Engineer: A phenylalanine on a target loop stands out at this site, with several binder side chains gathered around it.

The target is a plasmid stabilization protein from Xanthomonadaceae: MNYRVQFTPAALDQLDALEEFIEAAGLPIATSRYSEAIVAYCETFALFPLRGVKRDDILPGVRMTHFKSRTVISLRVDEDNHVVSILGVFYGGQDYEAVLREPASD

The starting minibinder, our first incumbent, is: MSREELIELLEEIRDEFVDSLENPEEFAREYAPDASDEEIAEGIPEYKQKAREQIAFLEADIELLRQ

Folding the sequences together gives this model.
Amino acid sequence: MNYRVQFTPAALDQLDALEEFIEAAGLPIATSRYSEAIVAYCETFALFPLRGVKRDDILPGVRMTHFKSRTVISLRVDEDNHVVSILGVFYGGQDYEAVLREPASD
Amino acid sequence: MSREELIELLEEIRDEFVDSLENPEEFAREYAPDASDEEIAEGIPEYKQKAREQIAFLEADIELLRQ
């Protein structure tokens, strides 16, 4: 059974910021190509939902997938409803623990 | 972001797709332990197709960046 993969507004904002960062560099590929690659990778969680390492110390229920050294994707898996939620996409040594621990909006 | 940094980021994603294709049934059982054998068998062909497409796209992007 495939899980449904969804991105939180915060994760979508991070992808947008990454695209803007790439666009500013003026490189010879479409600025959306890296964010599209991240989205395509996250969509594999529909079949392989229990990815990453549990990090309940950061946020209850969160899992962190580390690509070799630079990219970290945080997710939460709702096994009862078969949903994977992408909570954030971090790169370049961002302090993802601080970002994830921030309270929700008022 | 430098050109080299972007190449490295794209390579990391490409490598994840490549690694998953080494033994996709074992990969699926590790990360989808509650899936039945039939669910895994049904999902693997479509997954392989999509993974190979992403690898090809990523390799093309990396080649352009290295020009």
């Amino acid at each position: 059974m495939n899980y449904r993969v969804q991105f939180t507004p915060a994760a979508l904002d991070q992808l947008d910021a990454l695209e803007e960062f790439i666009e500013a560099a003026g490189l010879p590929i479409a600025t959306s190509r890296y964010s599209e690659a991240i989205v395509a990778y996250c969509e594999t969680f529909a079949l392989f939902p229990l990815r990453g390492v549990k990090r309940d110390d950061i946020l209850p229920g969160v899992r962190m997938t580390h690509f070799k050294s630079r990219t970290v994707i945080s997710l939460r898996v709702d096994e009862d409803n078969h949903v994977v939620s992408i909570l954030g996409v971090f790169y370049g040594g961002q302090d993802y623990e601080a970002v994830l621990r921030e309270p929700a909006s008022d | 972001m430098s050109r080299e940094e972007l190449i490295e980021l794209l390579e990391e994603i490409r490598d994840e797709f490549v690694d998953s294709l080494e033994n996709p049934e074992e990969f699926a059982r590790e990360y989808a332990p509650d899936a039945s054998d039939e669910e895994i068998a049904e999902g693997i062909p479509e997954y392989k197709q999509k993974a190979r497409e992403q690898i090809a796209f990523l390799e093309a992007d990396i080649e352009l960046l290295r020009q």

Analyst: That is the target's Phe48. Every structure and outcome here is computed, with nothing measured. Changes are always in the binder, and the residues they touch are the target's.

Engineer: Step one changes glutamate 5 to aspartate and tyrosine 47 to tryptophan. Glu5 grazes Arg70; Tyr47 rests on Thr44 and Phe48. Any binding penalty?

Analyst: Yes, a large predicted penalty, and no reliable pose emerges. Tryptophan may be too bulky there, but neither change is isolated.

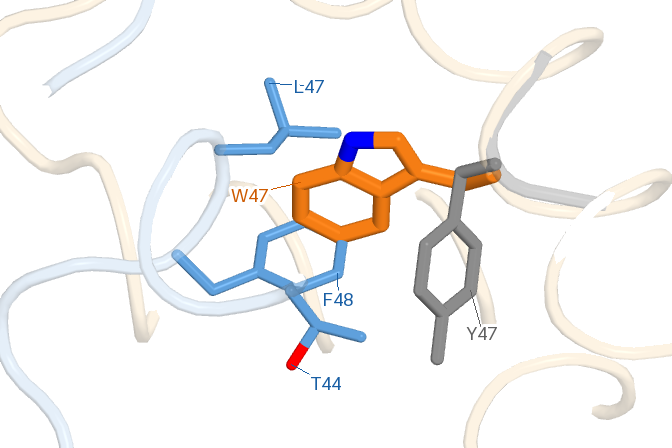
Tyrosine 47 to tryptophan, overlaid on the earlier pose near Thr44 and Phe48, with the old side chain gray, the new orange and target residues blue. These views use one predicted model apiece and draw its polar contacts as dashes; the discussion ignores those that don't recur across predictions.

Engineer: Rate leucine 6 to isoleucine, leucine 9 to phenylalanine and glutamate 12 to lysine for affinity. Leu6 touches Ile22, Leu27, Ile29 and Tyr34; Leu9, Tyr34; Glu12, Phe67.

Analyst: Strongly negative in the prediction, without a dependable pose. Lysine could be repelled by the target's Lys68 and Arg70, or the reshaped hydrophobic residues could fit badly.

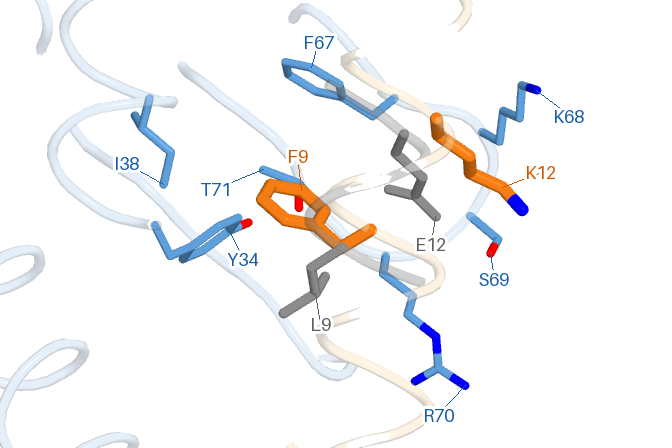
Leucine 9 to phenylalanine and glutamate 12 to lysine, overlaid near Tyr34 and Phe67.

Engineer: With glutamate 8 to glycine, leucine 9 to tryptophan and phenylalanine 27 to tyrosine, would binding remain the same? Glu8 pairs with Arg70, Leu9 meets Tyr34, and Phe27 contacts Phe48 and Arg51.

Analyst: No, predicted binding falls sharply and the placement becomes uncertain. Losing a salt bridge or crowding position 9 could each contribute.

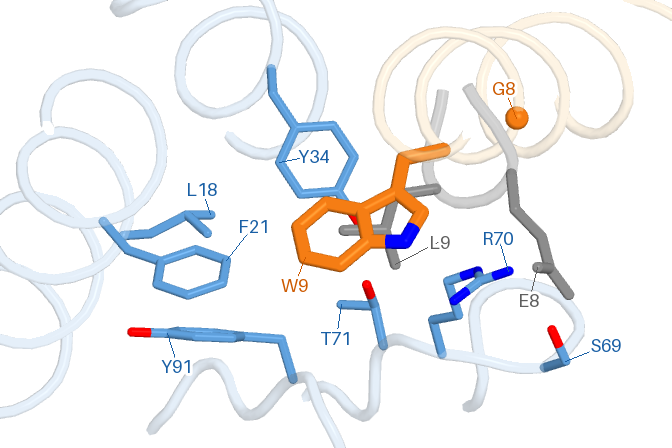
Leucine 9 to tryptophan and glutamate 8 to glycine, near Tyr34 and Arg70.

Engineer: Any penalty from leucine 10 to asparagine with tyrosine 31 to phenylalanine? Leu10 leans on Tyr34; Tyr31 touches Phe48 and Arg51 and bonds backbone to backbone with Leu50.

Analyst: Yes, a heavy one is predicted, with no trustworthy pose. Polar asparagine may suit a hydrophobic contact poorly, or the tyrosine hydroxyl may matter.

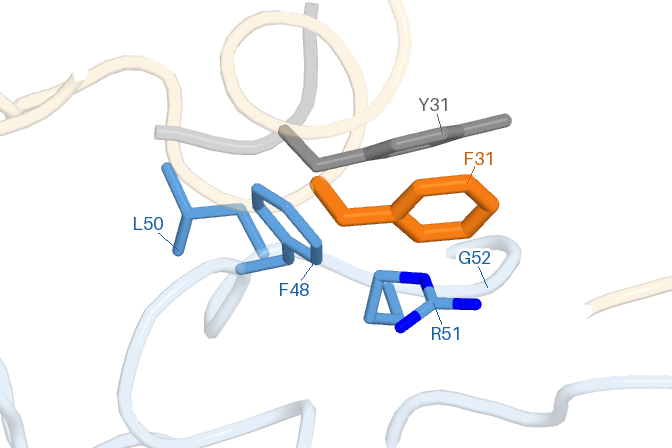
Tyrosine 31 to phenylalanine, overlaid near Phe48, Leu50 and Arg51.

Engineer: Rate phenylalanine 17 to glycine. The ring lies against Tyr41 and Thr44.

Analyst: Very negative, the prediction says, leaving no settled pose. This change stands alone, so the ring probably supplies important packing, though glycine can also loosen the helix.

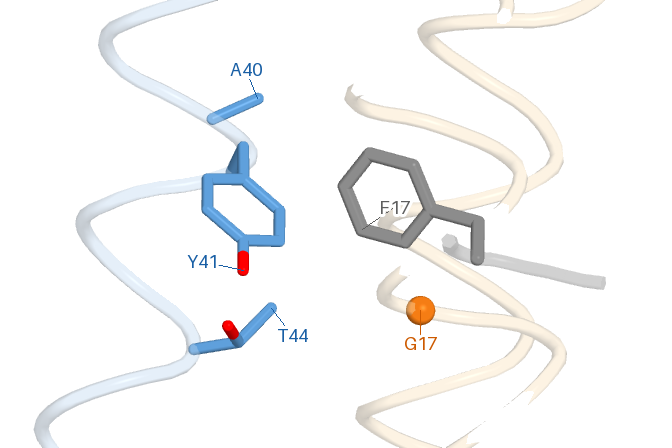
Phenylalanine 17 to glycine, beside Tyr41 and Thr44.

Engineer: If leucine 9 to glycine were the only difference, would binding stay the same? Leu9 sits against Tyr34.

Analyst: No, it is predicted to increase, making this the incumbent. Gly9 only brushes Tyr34 and Ser69, while the binder's Met1 gains contact with Tyr34. Less bulk may let the helix settle closer, consistent with the earlier setbacks involving larger residues here.

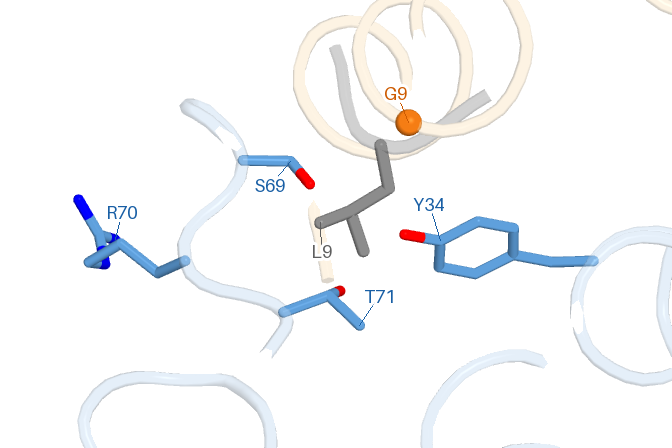
Leucine 9 to glycine, near Tyr34 and Ser69.

Engineer: Any penalty from glutamate 12 to aspartate? Glu12 now touches Phe67 and hydrogen-bonds to Lys68 and Ser69.

Analyst: None predicted, and no bonus either, so the incumbent stays. Asp12 loses Ser69 but keeps Phe67 and the Lys68 backbone bond, which apparently suffices.

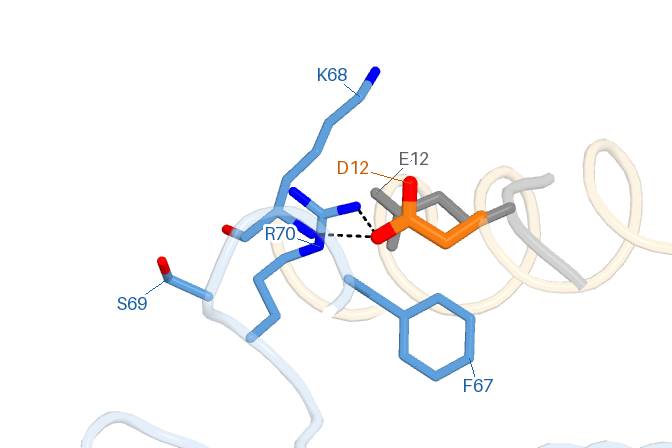
Glutamate 12 to aspartate, beside Phe67, Lys68 and Ser69.

Engineer: Rate proline 24 to leucine. Pro24 scarcely reaches Phe48.

Analyst: Null, most likely, in the model. Leucine does settle against Phe48, but gains and losses elsewhere may cancel out. Proline stays.

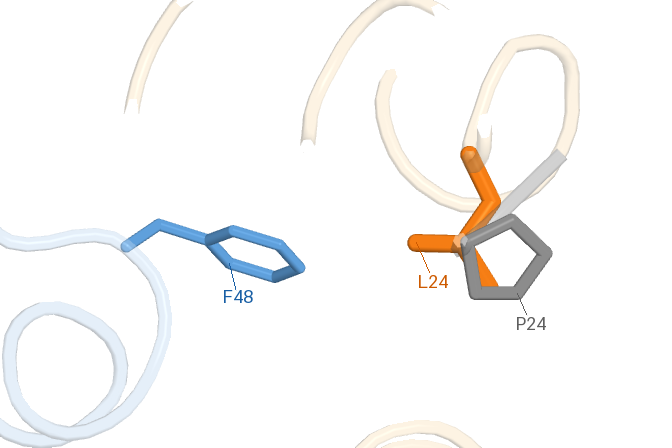
Proline 24 to leucine, beside Phe48.

Engineer: Would binding hold steady with alanine 28 to leucine, tyrosine 47 to arginine and leucine 58 to glutamine? Ala28 touches Phe48; Tyr47 covers Thr44, Leu47 and Phe48; Leu58 skims Ala37.

Analyst: No, it is expected to drop steeply, with no credible pose. Added bulk and charge around the target's Phe48 are plausible causes.

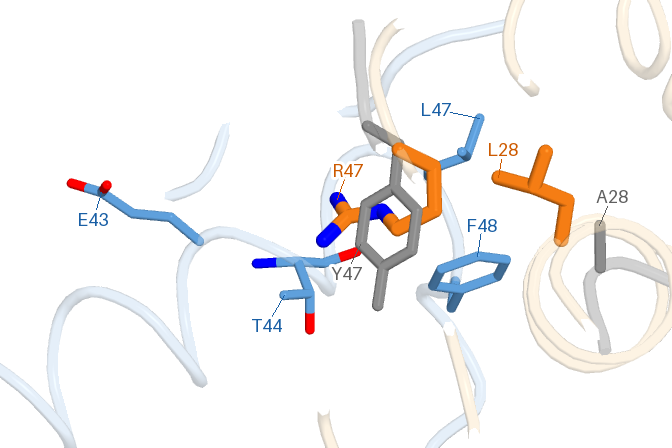
Tyrosine 47 to arginine and alanine 28 to leucine, overlaid near Thr44 and Phe48.

Engineer: Any penalty from leucine 10 to methionine, glutamate 12 to aspartate and alanine 28 to isoleucine? The originals contact Tyr34, the loop from Phe67 to Ser69, and Phe48, respectively.

Analyst: Yes, a large computed penalty. Met10 and Ile28 keep their partners and Asp12 still bonds to Ser69, so contacts don't explain it. Aspartate alone is neutral on this incumbent, which casts suspicion on the other changes or the combination.

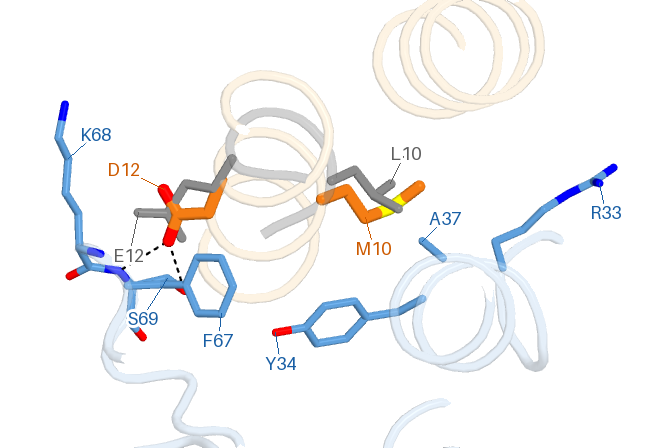
Glutamate 12 to aspartate and leucine 10 to methionine, near Ser69 and Tyr34.

Engineer: Rate tyrosine 31 to histidine with glycine 43 to alanine. Tyr31 contacts Phe48, Leu50 and Arg51; Gly43 hardly meets Leu47.

Analyst: Positive, by prediction, and both enter the incumbent. His31 keeps those partners, adding packing on Leu50 and another hydrogen bond to its backbone. Ala43 reaches Phe48. A polar ring and a helix-friendly methyl could both help.

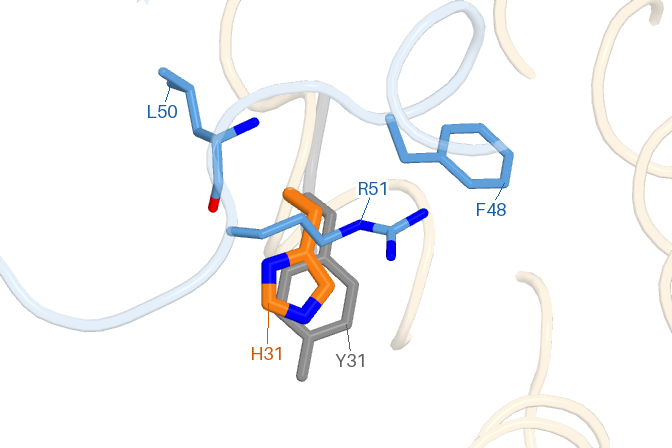
Tyrosine 31 to histidine, beside Phe48, Leu50 and Arg51.

Engineer: If glutamate 12 to aspartate were the only difference now, would binding be unchanged? Here Glu12 touches Phe67 and bonds to the backbone of Ser69, Arg70 and Thr71.

Analyst: No, modelled binding decreases. Asp12 bonds only to Ser69, perhaps being too short to reach Arg70 and Thr71 in this pose.

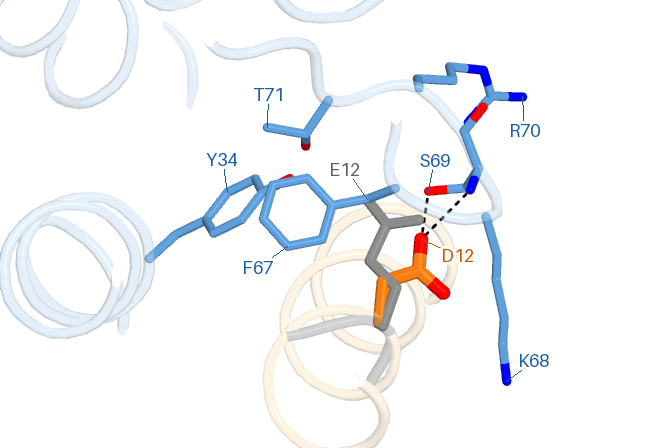
Glutamate 12 to aspartate, beside Ser69, Arg70 and Thr71.

Engineer: Any penalty from glutamate 12 to isoleucine, glutamate 16 to methionine and aspartate 61 to alanine? Glu12 holds that loop, Glu16 touches Tyr41 and Phe67, and Asp61 pairs with Arg33.

Analyst: Yes, a severe one is predicted, and the pose is unresolved. These replacements cannot supply the side-chain hydrogen bonds or salt bridge, which probably matters.

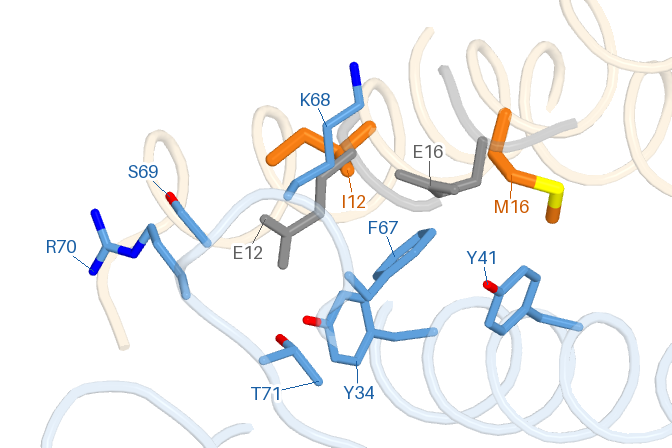
Glutamate 12 to isoleucine and glutamate 16 to methionine, near Tyr41, Phe67 and Ser69.

Engineer: Rate glutamate 5 to lysine. Glu5 lies against Arg70.

Analyst: Negative, as computed. Lys5 finds no stable partner, and the binder's Glu8 loses its salt bridge to Arg70. Repulsion may displace that arginine.

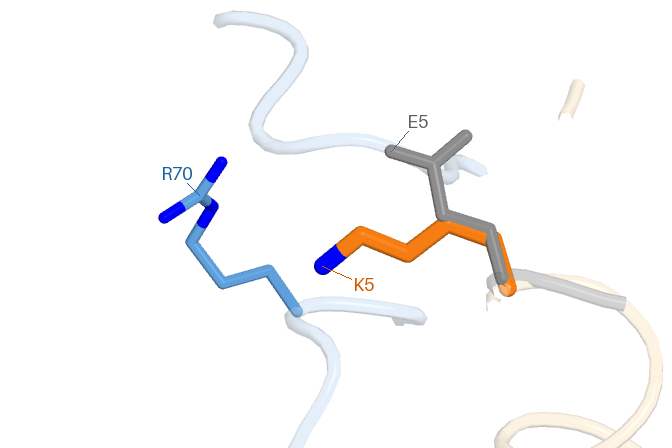
Glutamate 5 to lysine, beside Arg70.

Engineer: Would binding remain the same with glutamate 12 to aspartate, glutamate 16 to glycine and glutamate 46 to isoleucine? Glu12 bonds along Ser69 to Thr71, Glu16 meets Tyr41 and Phe67, and Glu46 touches Leu47.

Analyst: No, predicted binding rises, and this becomes the incumbent. Asp12 now bonds to all three backbone positions and to the Ser69 and Thr71 side chains. Gly16 makes only glancing contact, possibly giving the shorter acid room to approach. Ile46 offers Leu47 a hydrophobic partner. Aspartate alone loses ground, so its companions evidently matter.

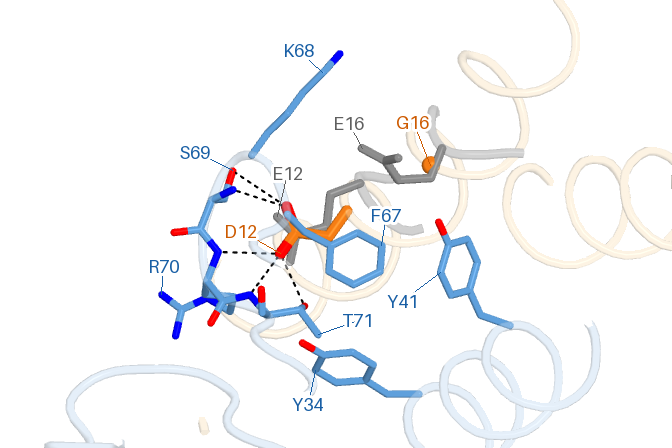
Glutamate 12 to aspartate and glutamate 16 to glycine, near Tyr41, Phe67 and Thr71.

Engineer: Any penalty from serine 2 to asparagine, glutamate 5 to leucine and phenylalanine 17 to leucine? Ser2 grazes Leu27, Glu5 hydrogen-bonds to Arg70, and Phe17 covers Tyr41 and Thr44.

Analyst: Yes, a penalty is predicted. Asn2 reaches Ala25, and Leu5 touches Phe21, Tyr34 and Arg70 without the hydrogen bond. Leu17 loses Thr44, and the binder's Met1 leaves Leu18, Phe21 and Ile22. Those losses seem to outweigh the gains.

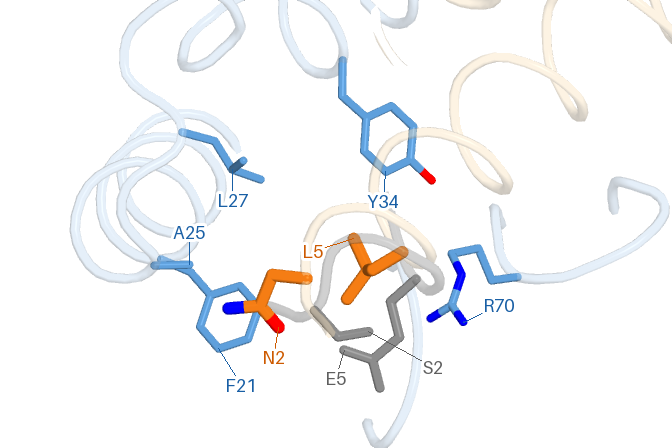
Glutamate 5 to leucine and serine 2 to asparagine, near Phe21, Ala25 and Arg70.

Engineer: Rate glutamate 8 to aspartate with aspartate 12 to asparagine. Glu8 pairs with Arg70; Asp12 bonds along Ser69 to Thr71.

Analyst: Strongly negative, by prediction. Asp8 keeps the salt bridge, but Asn12 retains only Phe67. That suggests the loop needs a carboxylate, although the change isn't isolated.

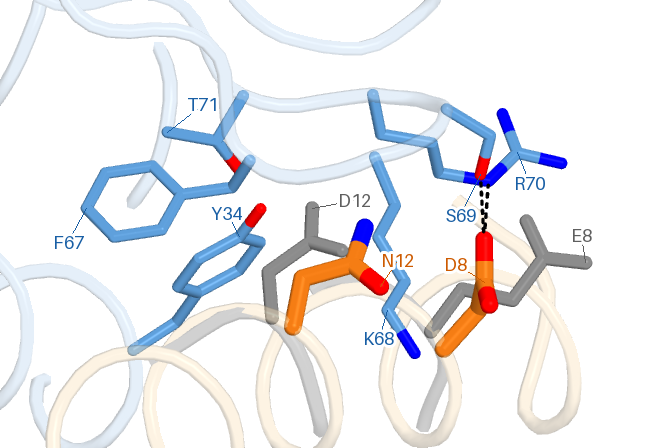
Aspartate 12 to asparagine and glutamate 8 to aspartate, near Phe67, Ser69 and Arg70.

Engineer: Which design comes out best?

Analyst: The one carrying Gly9, Asp12, Gly16, His31, Ala43 and Ile46, predicted to bind far better than the start, with a confident interface: MSREELIEGLEDIRDGFVDSLENPEEFAREHAPDASDEEIAEAIPIYKQKAREQIAFLEADIELLRQ

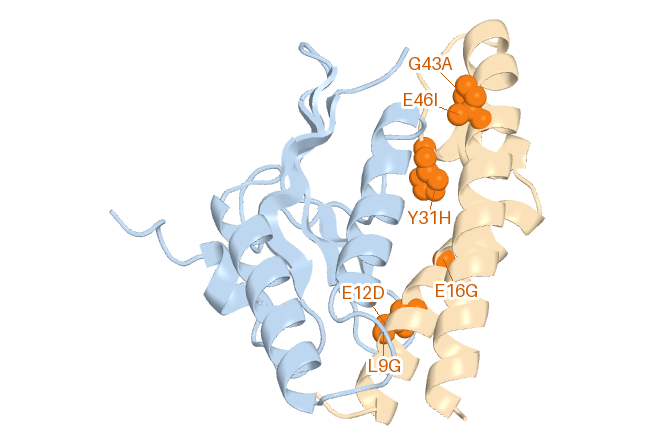
The final complex, target pale blue and binder pale orange, with changed side chains as orange spheres.

Engineer: What does this target want from a binder?

Analyst: The predictions favor an acid at binder position 12, bonding to the target loop from Ser69 to Thr71, with glycine at 9 and, when that acid is aspartate, perhaps at 16. The binder's Glu8, Asp15 and Asp61 pair with Arg70, Lys68 and Arg33.

The favored packing puts the binder's Phe17 on Tyr41 and Thr44, and its Met1, Leu6 and Leu10 on the hydrophobic patch around Tyr34. The target's Phe48 is best surrounded by rings at binder positions 27, 31 and 47 and alanines at 28 and 43, with His31 also bonding to Leu50.

The predictions disfavor lysine at binder position 5 and removing the ring at 17. Less certainly, since those changes come in groups, they warn against bulk at 9 or 28, replacing Tyr47, and losing the negative charge at 12.